Mutating a nanobody against the Psychroflexus ribonuclease P protein

A phenylalanine on a helix, with lysines scattered around it, was the landmark of this site on the protein component of Psychroflexus ribonuclease P. All structures and binding outcomes here were predicted by computer, and none was measured.

Target: MSTQGFPKSEHLKSKKAIDELFLKKHSVKGYPIRLMFHQNEEESHKVGFVVPKRLIRLAVSRNKIKRQLREAYRLQKHHIEKLPPQNMMFVLIGKKPLSFQEIEACVLKCLTKLKVKADEKENHIK

Starting nanobody: QVQLVESGGGLVQAGGSLRLSCAASGSIDSIDFMGWYRQAPGKQRELVAVILGDDVIYYADSVEGRSTISSDNAKNTVYLQLSSLKPEDTAVYYCNAFSLEGGEDGDLYNYWGQGTQVTVSS

Co-folded model of the target and the binder:
């Protein structure tokens, strides 16, 4: 079993999950990437990716960036494997295209901050 | 601070159309997402549509094909066009705005309008 897979069961698809992300609006920033998140009551993390047309005009370029974000998450999701399951949405918020290594670094920054935020909540609520 | 003012609600016959408007004012440079929610009597508030700038992000399945969210950035206004209205679309419709660039991490500026009633008669 690969610990770096990204199976369909981990894809953010539920209308309820998306609704709660936009209602609760917790987030962390690894510019030009922002991660919205909210703890879910399911058995696994759910992750989605948004690359706005207003930032990246060409569809092929948006699909490439989404693929790079997905790959960066897949390779680094082990950093959050012990957290309570989260609904997550990575959103591009700046225009500058990045190398894959830079995207990887931005995703890692977001995941590290998410872990810190989740630990703070666990310390306040058991 | 951001203020959101909805308009355009009312009573309409089934099969009709309405255009809801949400005008934003105040510290609007901090707004990233805008959207519409609705709450029918006895139901939980549900997401209807979300826009990021002029990019449509989401439509609920219940309104897909019958609704259009759009923006007029010059007027800081977001619209929700509802067509082919059904009695089950009866609800209070709320405008919402959310900033991803305001503040650092964790703190969310989440602004709501007071709502506009849409009533669809059969």

Numbering is sequential along each chain and follows no antibody scheme. That phenylalanine, target Phe22, lay against binder Phe33 and Val50, while binder Tyr37 hydrogen-bonded to its backbone. CDR2 reached target Pro52 and Lys53, and CDR3 ran past target Lys25, Arg34 and Lys113. Each trial mutated the best binder so far, called the parent.

1. Asp55Leu+Tyr58Phe altered CDR2, where Asp55 lay against target Pro52 and Lys53, hydrogen-bonding to the latter's backbone, and Tyr58 touched target Lys15 and Ile18. Predicted affinity fell sharply, and no reliable pose emerged. Leucine's side chain cannot make that hydrogen bond, though losing the tyrosine hydroxyl may also have mattered.

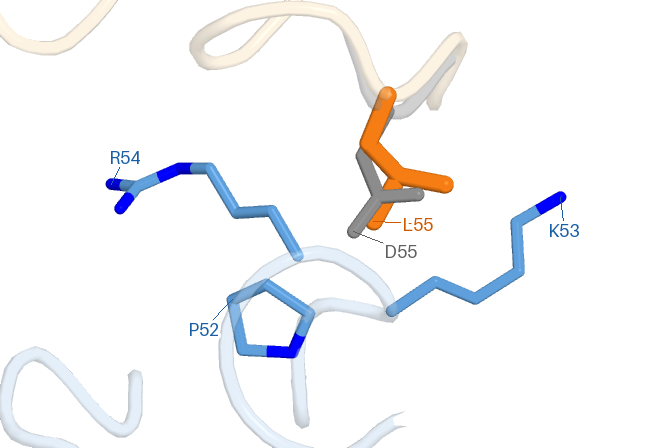
Asp55Leu laid onto the parent's pose, with the old side chain gray, the new one orange, and target Pro52, Lys53 and Arg54 blue. Throughout, dashed lines are the polar contacts of just the one model drawn; the description keeps to bonds found in a majority of the models.

2. In Leu52Gly+Glu101Asp+Gly106Gln, the leucine had rested on target Pro52, the glutamate had grazed target Lys29, Arg34 and Ile93, and the glycine had shared a backbone hydrogen bond with target Ser27. The variant ranked lower. Its placement was uncertain, but lost packing at 52 or reduced flexibility at 106 could have been responsible.

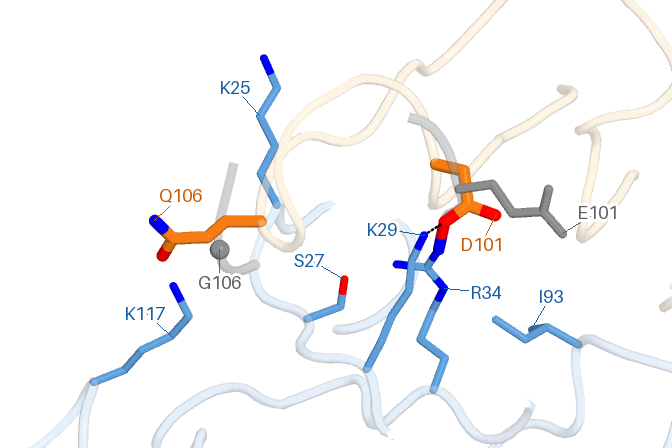
Glu101Asp and Gly106Gln among target Ser27, Lys29, Arg34 and Ile93.

3. Asp55Ser+Phe98Lys+Gly103Ile replaced the aspartate bonded to target Lys53, a ring lying on target Lys25 and Met36, and a glycine skimming target Lys29 and Arg34. It came out far behind in the prediction, without a dependable pose. A lysine facing target Lys25 plausibly brought repulsion, although the three effects could not be separated.

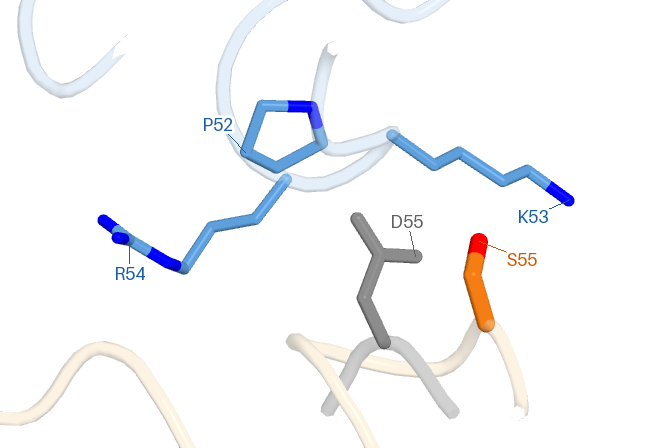
Asp55Ser beside target Pro52, Lys53 and Arg54.

4. Leu108Pro+Asn110Asp changed the end of CDR3. Leu108 had touched target Lys25 and Ser27, and Asn110 had hydrogen-bonded to that lysine. Predicted affinity rose, and this became the parent. Asp110 formed a salt bridge with target Lys25, Pro108 stayed against the same lysine, and binder Tyr58 picked up target Asp19. Giving the lysine a charged partner was a likely benefit, though proline may also have steadied the loop.

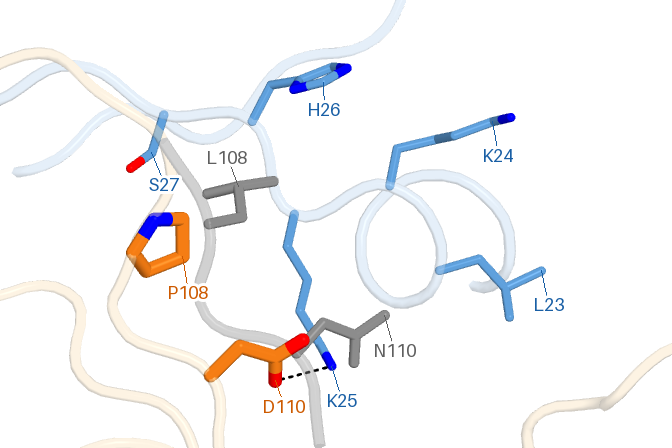
Leu108Pro+Asn110Asp along target Leu23 through Ser27.

5. Asp55His+Gly106Lys came next. In the new parent, Asp55 had both a backbone hydrogen bond and a salt bridge with target Lys53, while the Gly106 backbone bonded to target Arg34. Predicted affinity decreased. Neither replacement kept a stable contact, and binder Glu101 left target Ile93. Removing an acid while adding a base probably suited this positive surface poorly.

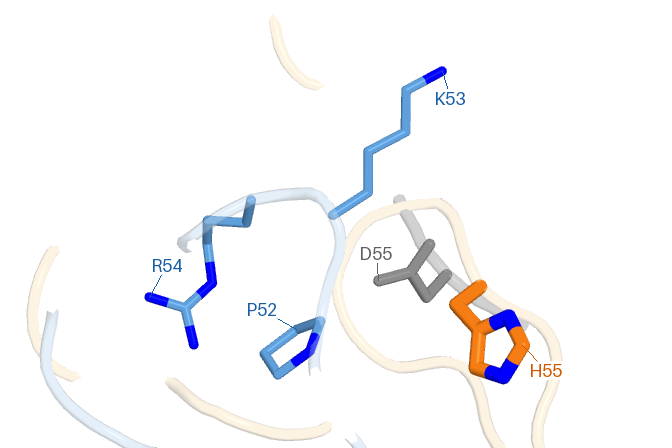
Asp55His near target Pro52, Lys53 and Arg54.

6. Asp55Gly+Ser99Ile removed the side chain holding target Lys53 and enlarged a serine that had no regular partner. The design ranked far lower and could not be placed with confidence. Suspicion fell on position 55, since glycine offers no carboxylate and can loosen a loop.

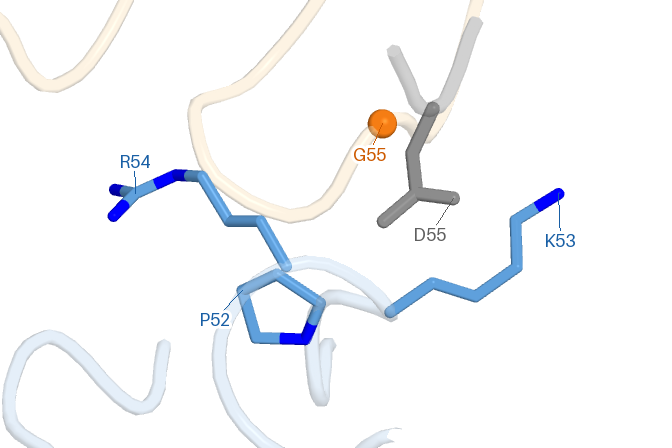
Asp55Gly laid onto the parent's pose, with target Pro52, Lys53 and Arg54.

7. Before Leu52Ile+Ser99Ile+Asp107Glu, Leu52 touched target Pro52, Ser99 had no lasting contact, and Asp107 only brushed target His26. Predicted affinity increased, and all three mutations were carried forward. Ile52 met target Phe22, Val50 and Pro52, Glu107 formed a salt bridge with target Lys117, and Ile99 remained unengaged. Binder Tyr58 gained target Phe22 and Met89, although Asp55 lost its salt bridge. The longer acid's reach or the rearranged hydrophobic packing could have explained the gain.

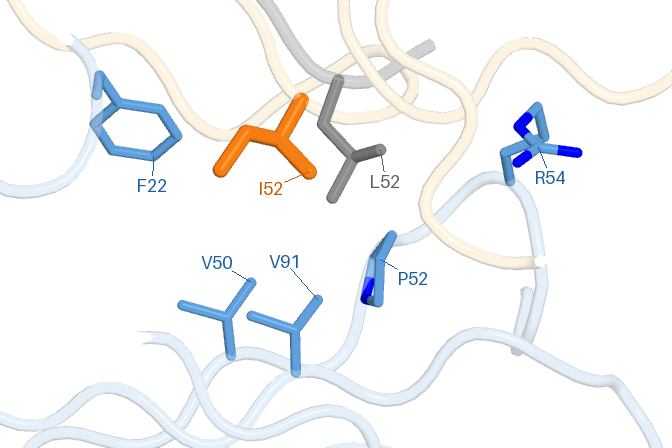
Leu52Ile with target Phe22, Val50, Pro52, Arg54 and Val91.

8. Leu100Phe+Gly103Val+Asp105Asn altered the middle of CDR3. Leu100 had lain against target Arg34 and Ile93, Gly103 had grazed target Lys29, and Asp105 had no consistent partner. Predicted affinity was essentially unchanged, so the parent stayed. Phe100 kept a backbone hydrogen bond to target Arg34 and added target Met36 and Val91, but binder Asp61 lost its salt bridge with target Lys15. The gains and losses may have cancelled.

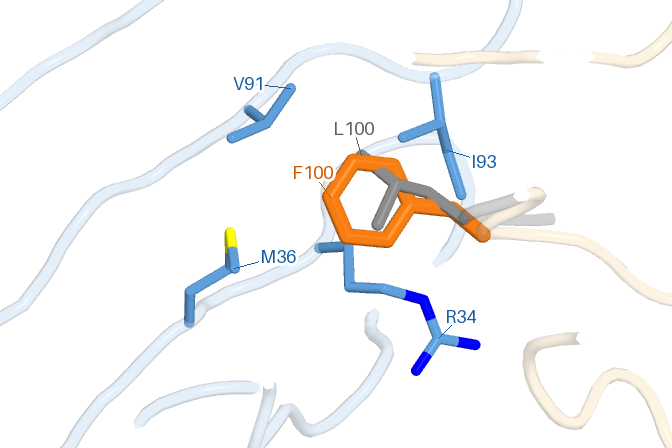
Leu100Phe among target Arg34, Met36, Val91 and Ile93.

9. Tyr58Leu+Gly103Arg+Glu104Gln replaced a ring spanning target Ile18, Phe22 and Met89, along with two residues making little or no contact. Predicted affinity fell steeply. Leu58 sat against target Lys15, Ile18 and Asp19, binder Ile52 lost target Phe22 and Val50, and neither new CDR3 residue found a partner. Disrupted packing around target Phe22 was a likely cause, perhaps compounded by the more positive loop.

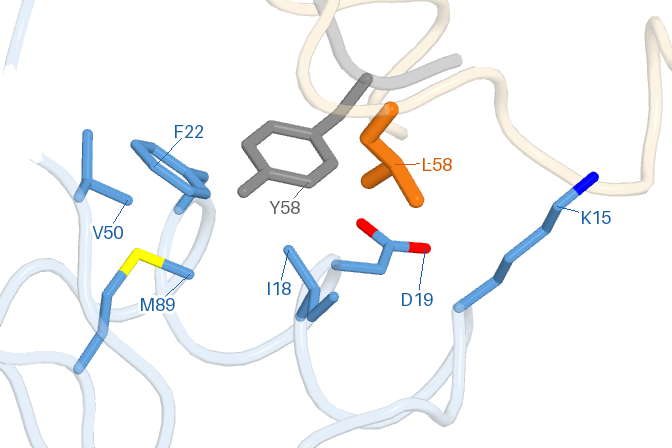
Tyr58Leu with target Lys15, Ile18, Asp19, Phe22 and Met89.

10. Gly106Asn was tried alone, at a position now only just touching target Arg34. It came out behind in the prediction. Asn106 merely brushed target Ser27, so the contacts explained little. Since the glutamine and lysine variants also ranked lower, the loop may have needed glycine's backbone freedom.

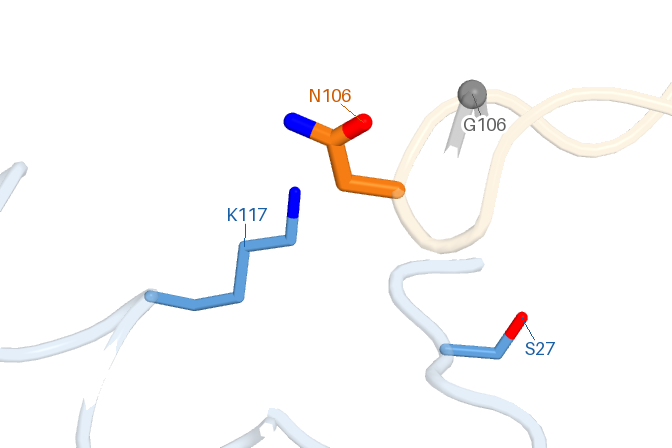
Gly106Asn, with the parent laid onto the new pose, near target Ser27 and Lys117.

11. Phe98Glu+Glu101Met exchanged the ring resting on target Lys25 and a glutamate skimming target Tyr31. The variant ranked much lower, with no trustworthy pose. Both charges had now fared badly at 98, each alongside other mutations, suggesting that nonpolar packing mattered more there than charge matching.

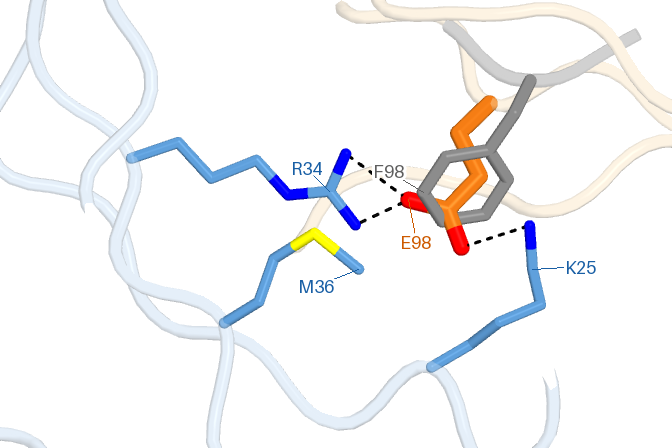
Phe98Glu beside target Lys25, Arg34 and Met36.

12. Gly102Asp+Pro108Ile replaced a glycine whose backbone bonded to target Lys29 and a proline lightly touching target Ser27 and Arg34. A large decrease in predicted affinity followed. The binder shifted, with the Asp102 backbone bonding to target Arg34 and Ile108 lying on target Lys25, Ser27 and Met36. Binder Tyr58 lost target Phe22 and Met89, so reshaping CDR3 may have cost packing across the interface.

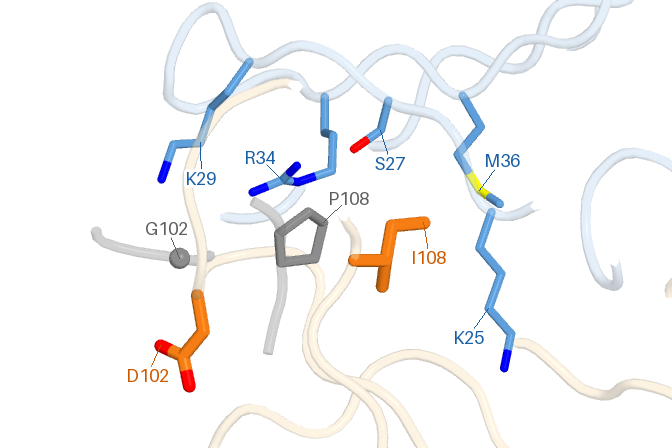
Gly102Asp+Pro108Ile with target Lys25, Ser27, Lys29, Arg34 and Met36.

13. Leu100Lys changed only the leucine that touched target Arg34 and Ile93 and bonded to that arginine through its backbone. It came out ahead in the prediction and became the parent. Lys100 still touched target Ile93, but its backbone now bonded to target Lys29. Target Arg34 gained a salt bridge with binder Asp32 and contact with binder Phe98, while the binder's Glu104 backbone bonded to target Lys113. The lysine made no salt bridge to the target, so its benefit probably came through this rearrangement.

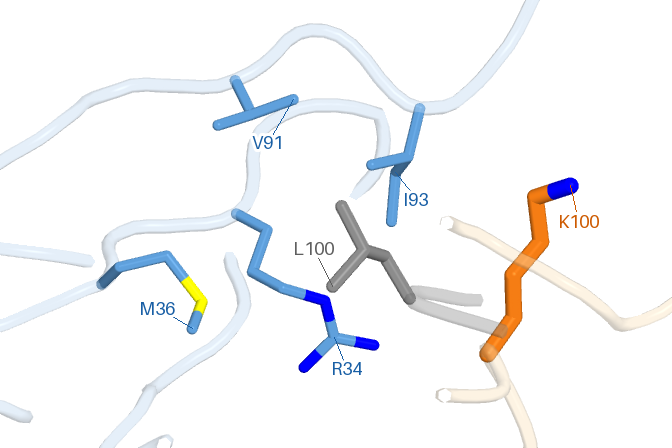
Leu100Lys among target Arg34, Met36, Val91 and Ile93.

14. Phe33Gln put an amide in place of the CDR1 ring lying on target Phe22 and Met36. Predicted affinity fell. Gln33 kept target Phe22 and hydrogen-bonded to target Arg34, but the Met36 contact disappeared, as did binder Asp32's salt bridge and binder Lys100's contact with target Ile93. The new hydrogen bond apparently did not repay those losses.

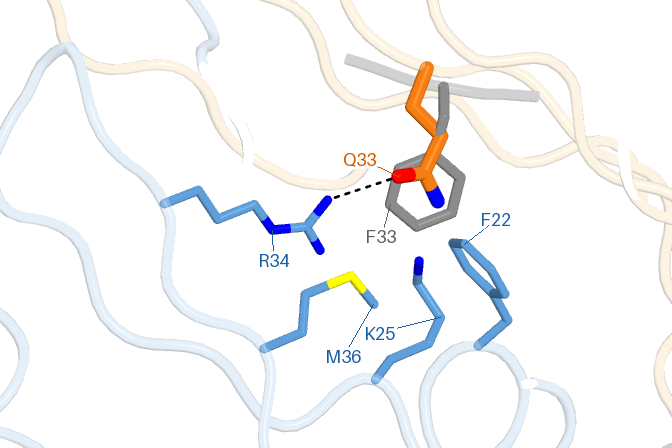
Phe33Gln near target Phe22, Lys25, Arg34 and Met36.

15. Phe33Met replaced the same ring, on target Phe22 and Met36, with a flexible nonpolar chain. It ranked about level with the parent, which was retained. Met33 kept both contacts and added target Arg34 and Val91, while binder Asp32 moved its salt bridge to target Arg54. Set beside glutamine, this suggested that hydrophobicity mattered more than aromaticity here.

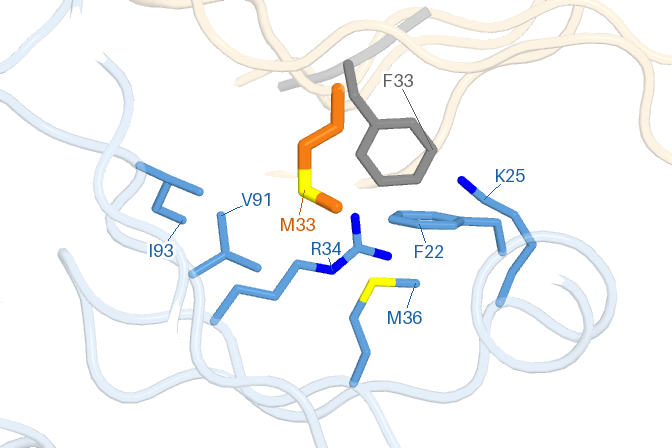
Phe33Met with target Phe22, Arg34, Met36 and Val91.

16. In Tyr59Lys+Glu104Trp+Pro108Tyr, the glutamate had held target Lys113 by a salt bridge and a backbone hydrogen bond. Tyr59 had only grazed target Lys15 and Asp19, and Pro108 target Ser27 and Arg34. Predicted affinity decreased greatly, leaving the pose unresolved. Losing the acid, adding positive charge and crowding CDR3 were all possible causes.

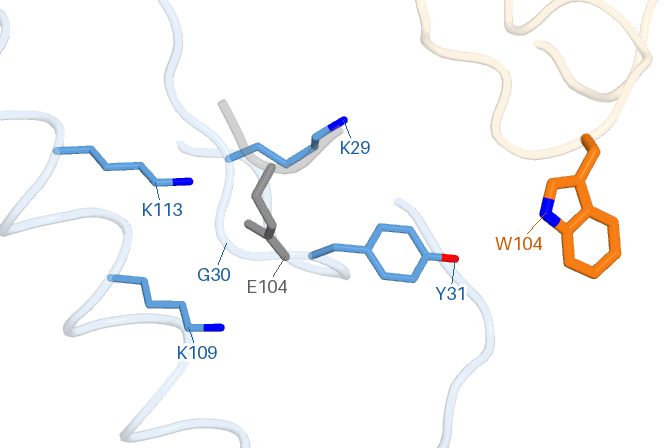
Glu104Trp laid onto the parent's pose, near target Lys29, Tyr31, Lys109 and Lys113.

17. Ile52Leu restored the original residue where isoleucine touched target Phe22 and Pro52. Predicted affinity held roughly steady, and the parent stayed. Leu52 kept target Phe22, while binder Glu107 lost its salt bridge with target Lys117. Either isomer seemed adequate, and that bridge appeared dispensable in this background.

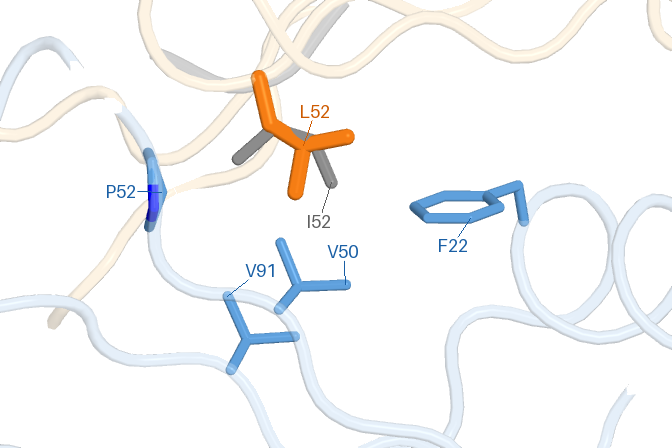
Ile52Leu beside target Phe22, Val50, Pro52 and Val91.

18. Phe33Trp+Ile52Ala enlarged the residue on target Phe22 and Met36 and shrank the one on target Phe22 and Pro52. The pair ranked far lower. Trp33 kept its predecessor's contacts and added target Arg34, but Ala52 only brushed target Arg54, and binder Tyr58 lost target Phe22 and Met89. Alanine may have left a gap, or tryptophan may have displaced its neighbors.

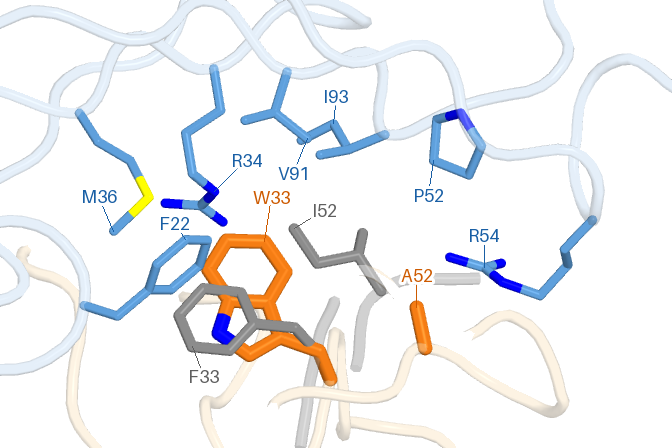
Phe33Trp+Ile52Ala with target Phe22, Arg34, Met36, Pro52 and Arg54.

The best design came from trial 13 and carried Leu52Ile+Ser99Ile+Leu100Lys+Asp107Glu+Leu108Pro+Asn110Asp. It ranked far higher than the starting nanobody and had a confidently predicted interface.

Final nanobody: QVQLVESGGGLVQAGGSLRLSCAASGSIDSIDFMGWYRQAPGKQRELVAVIIGDDVIYYADSVEGRSTISSDNAKNTVYLQLSSLKPEDTAVYYCNAFIKEGGEDGEPYDYWGQGTQVTVSS

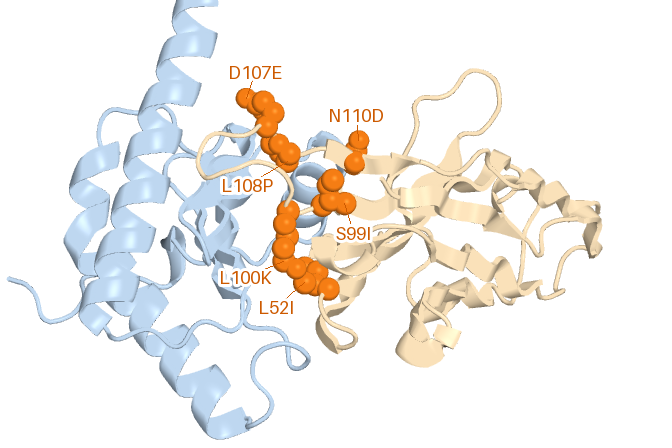
The final complex, with the target pale blue, the binder pale orange, and side chains differing from the start as orange spheres.

The predictions favored a hydrophobic collar around target Phe22, built from binder Phe or Met at 33, Ile or Leu at 52, and Tyr37, Val50 and Tyr58. Around it, they favored binder acids facing the target's bases: Asp110 to Lys25, Asp32 to Arg34, Glu64 to Lys15, Glu104 and Asp105 to Lys113, and, less critically, Glu107 to Lys117. Binder Asp55 at target Lys53 and binder Phe98 on target Lys25 also looked worth keeping, although neither was mutated alone.

In CDR3, the predictions preferred Lys100 over leucine and Gly106 over asparagine, with weaker support for Gly102 and Pro108. They argued against a polar residue at 33, a tiny one at 52, a charged one at 98, and mutations that pulled Tyr58 off target Phe22. Added positive charge usually accompanied lower predicted affinity, but Lys100 showed that each position had to be judged in its own surroundings.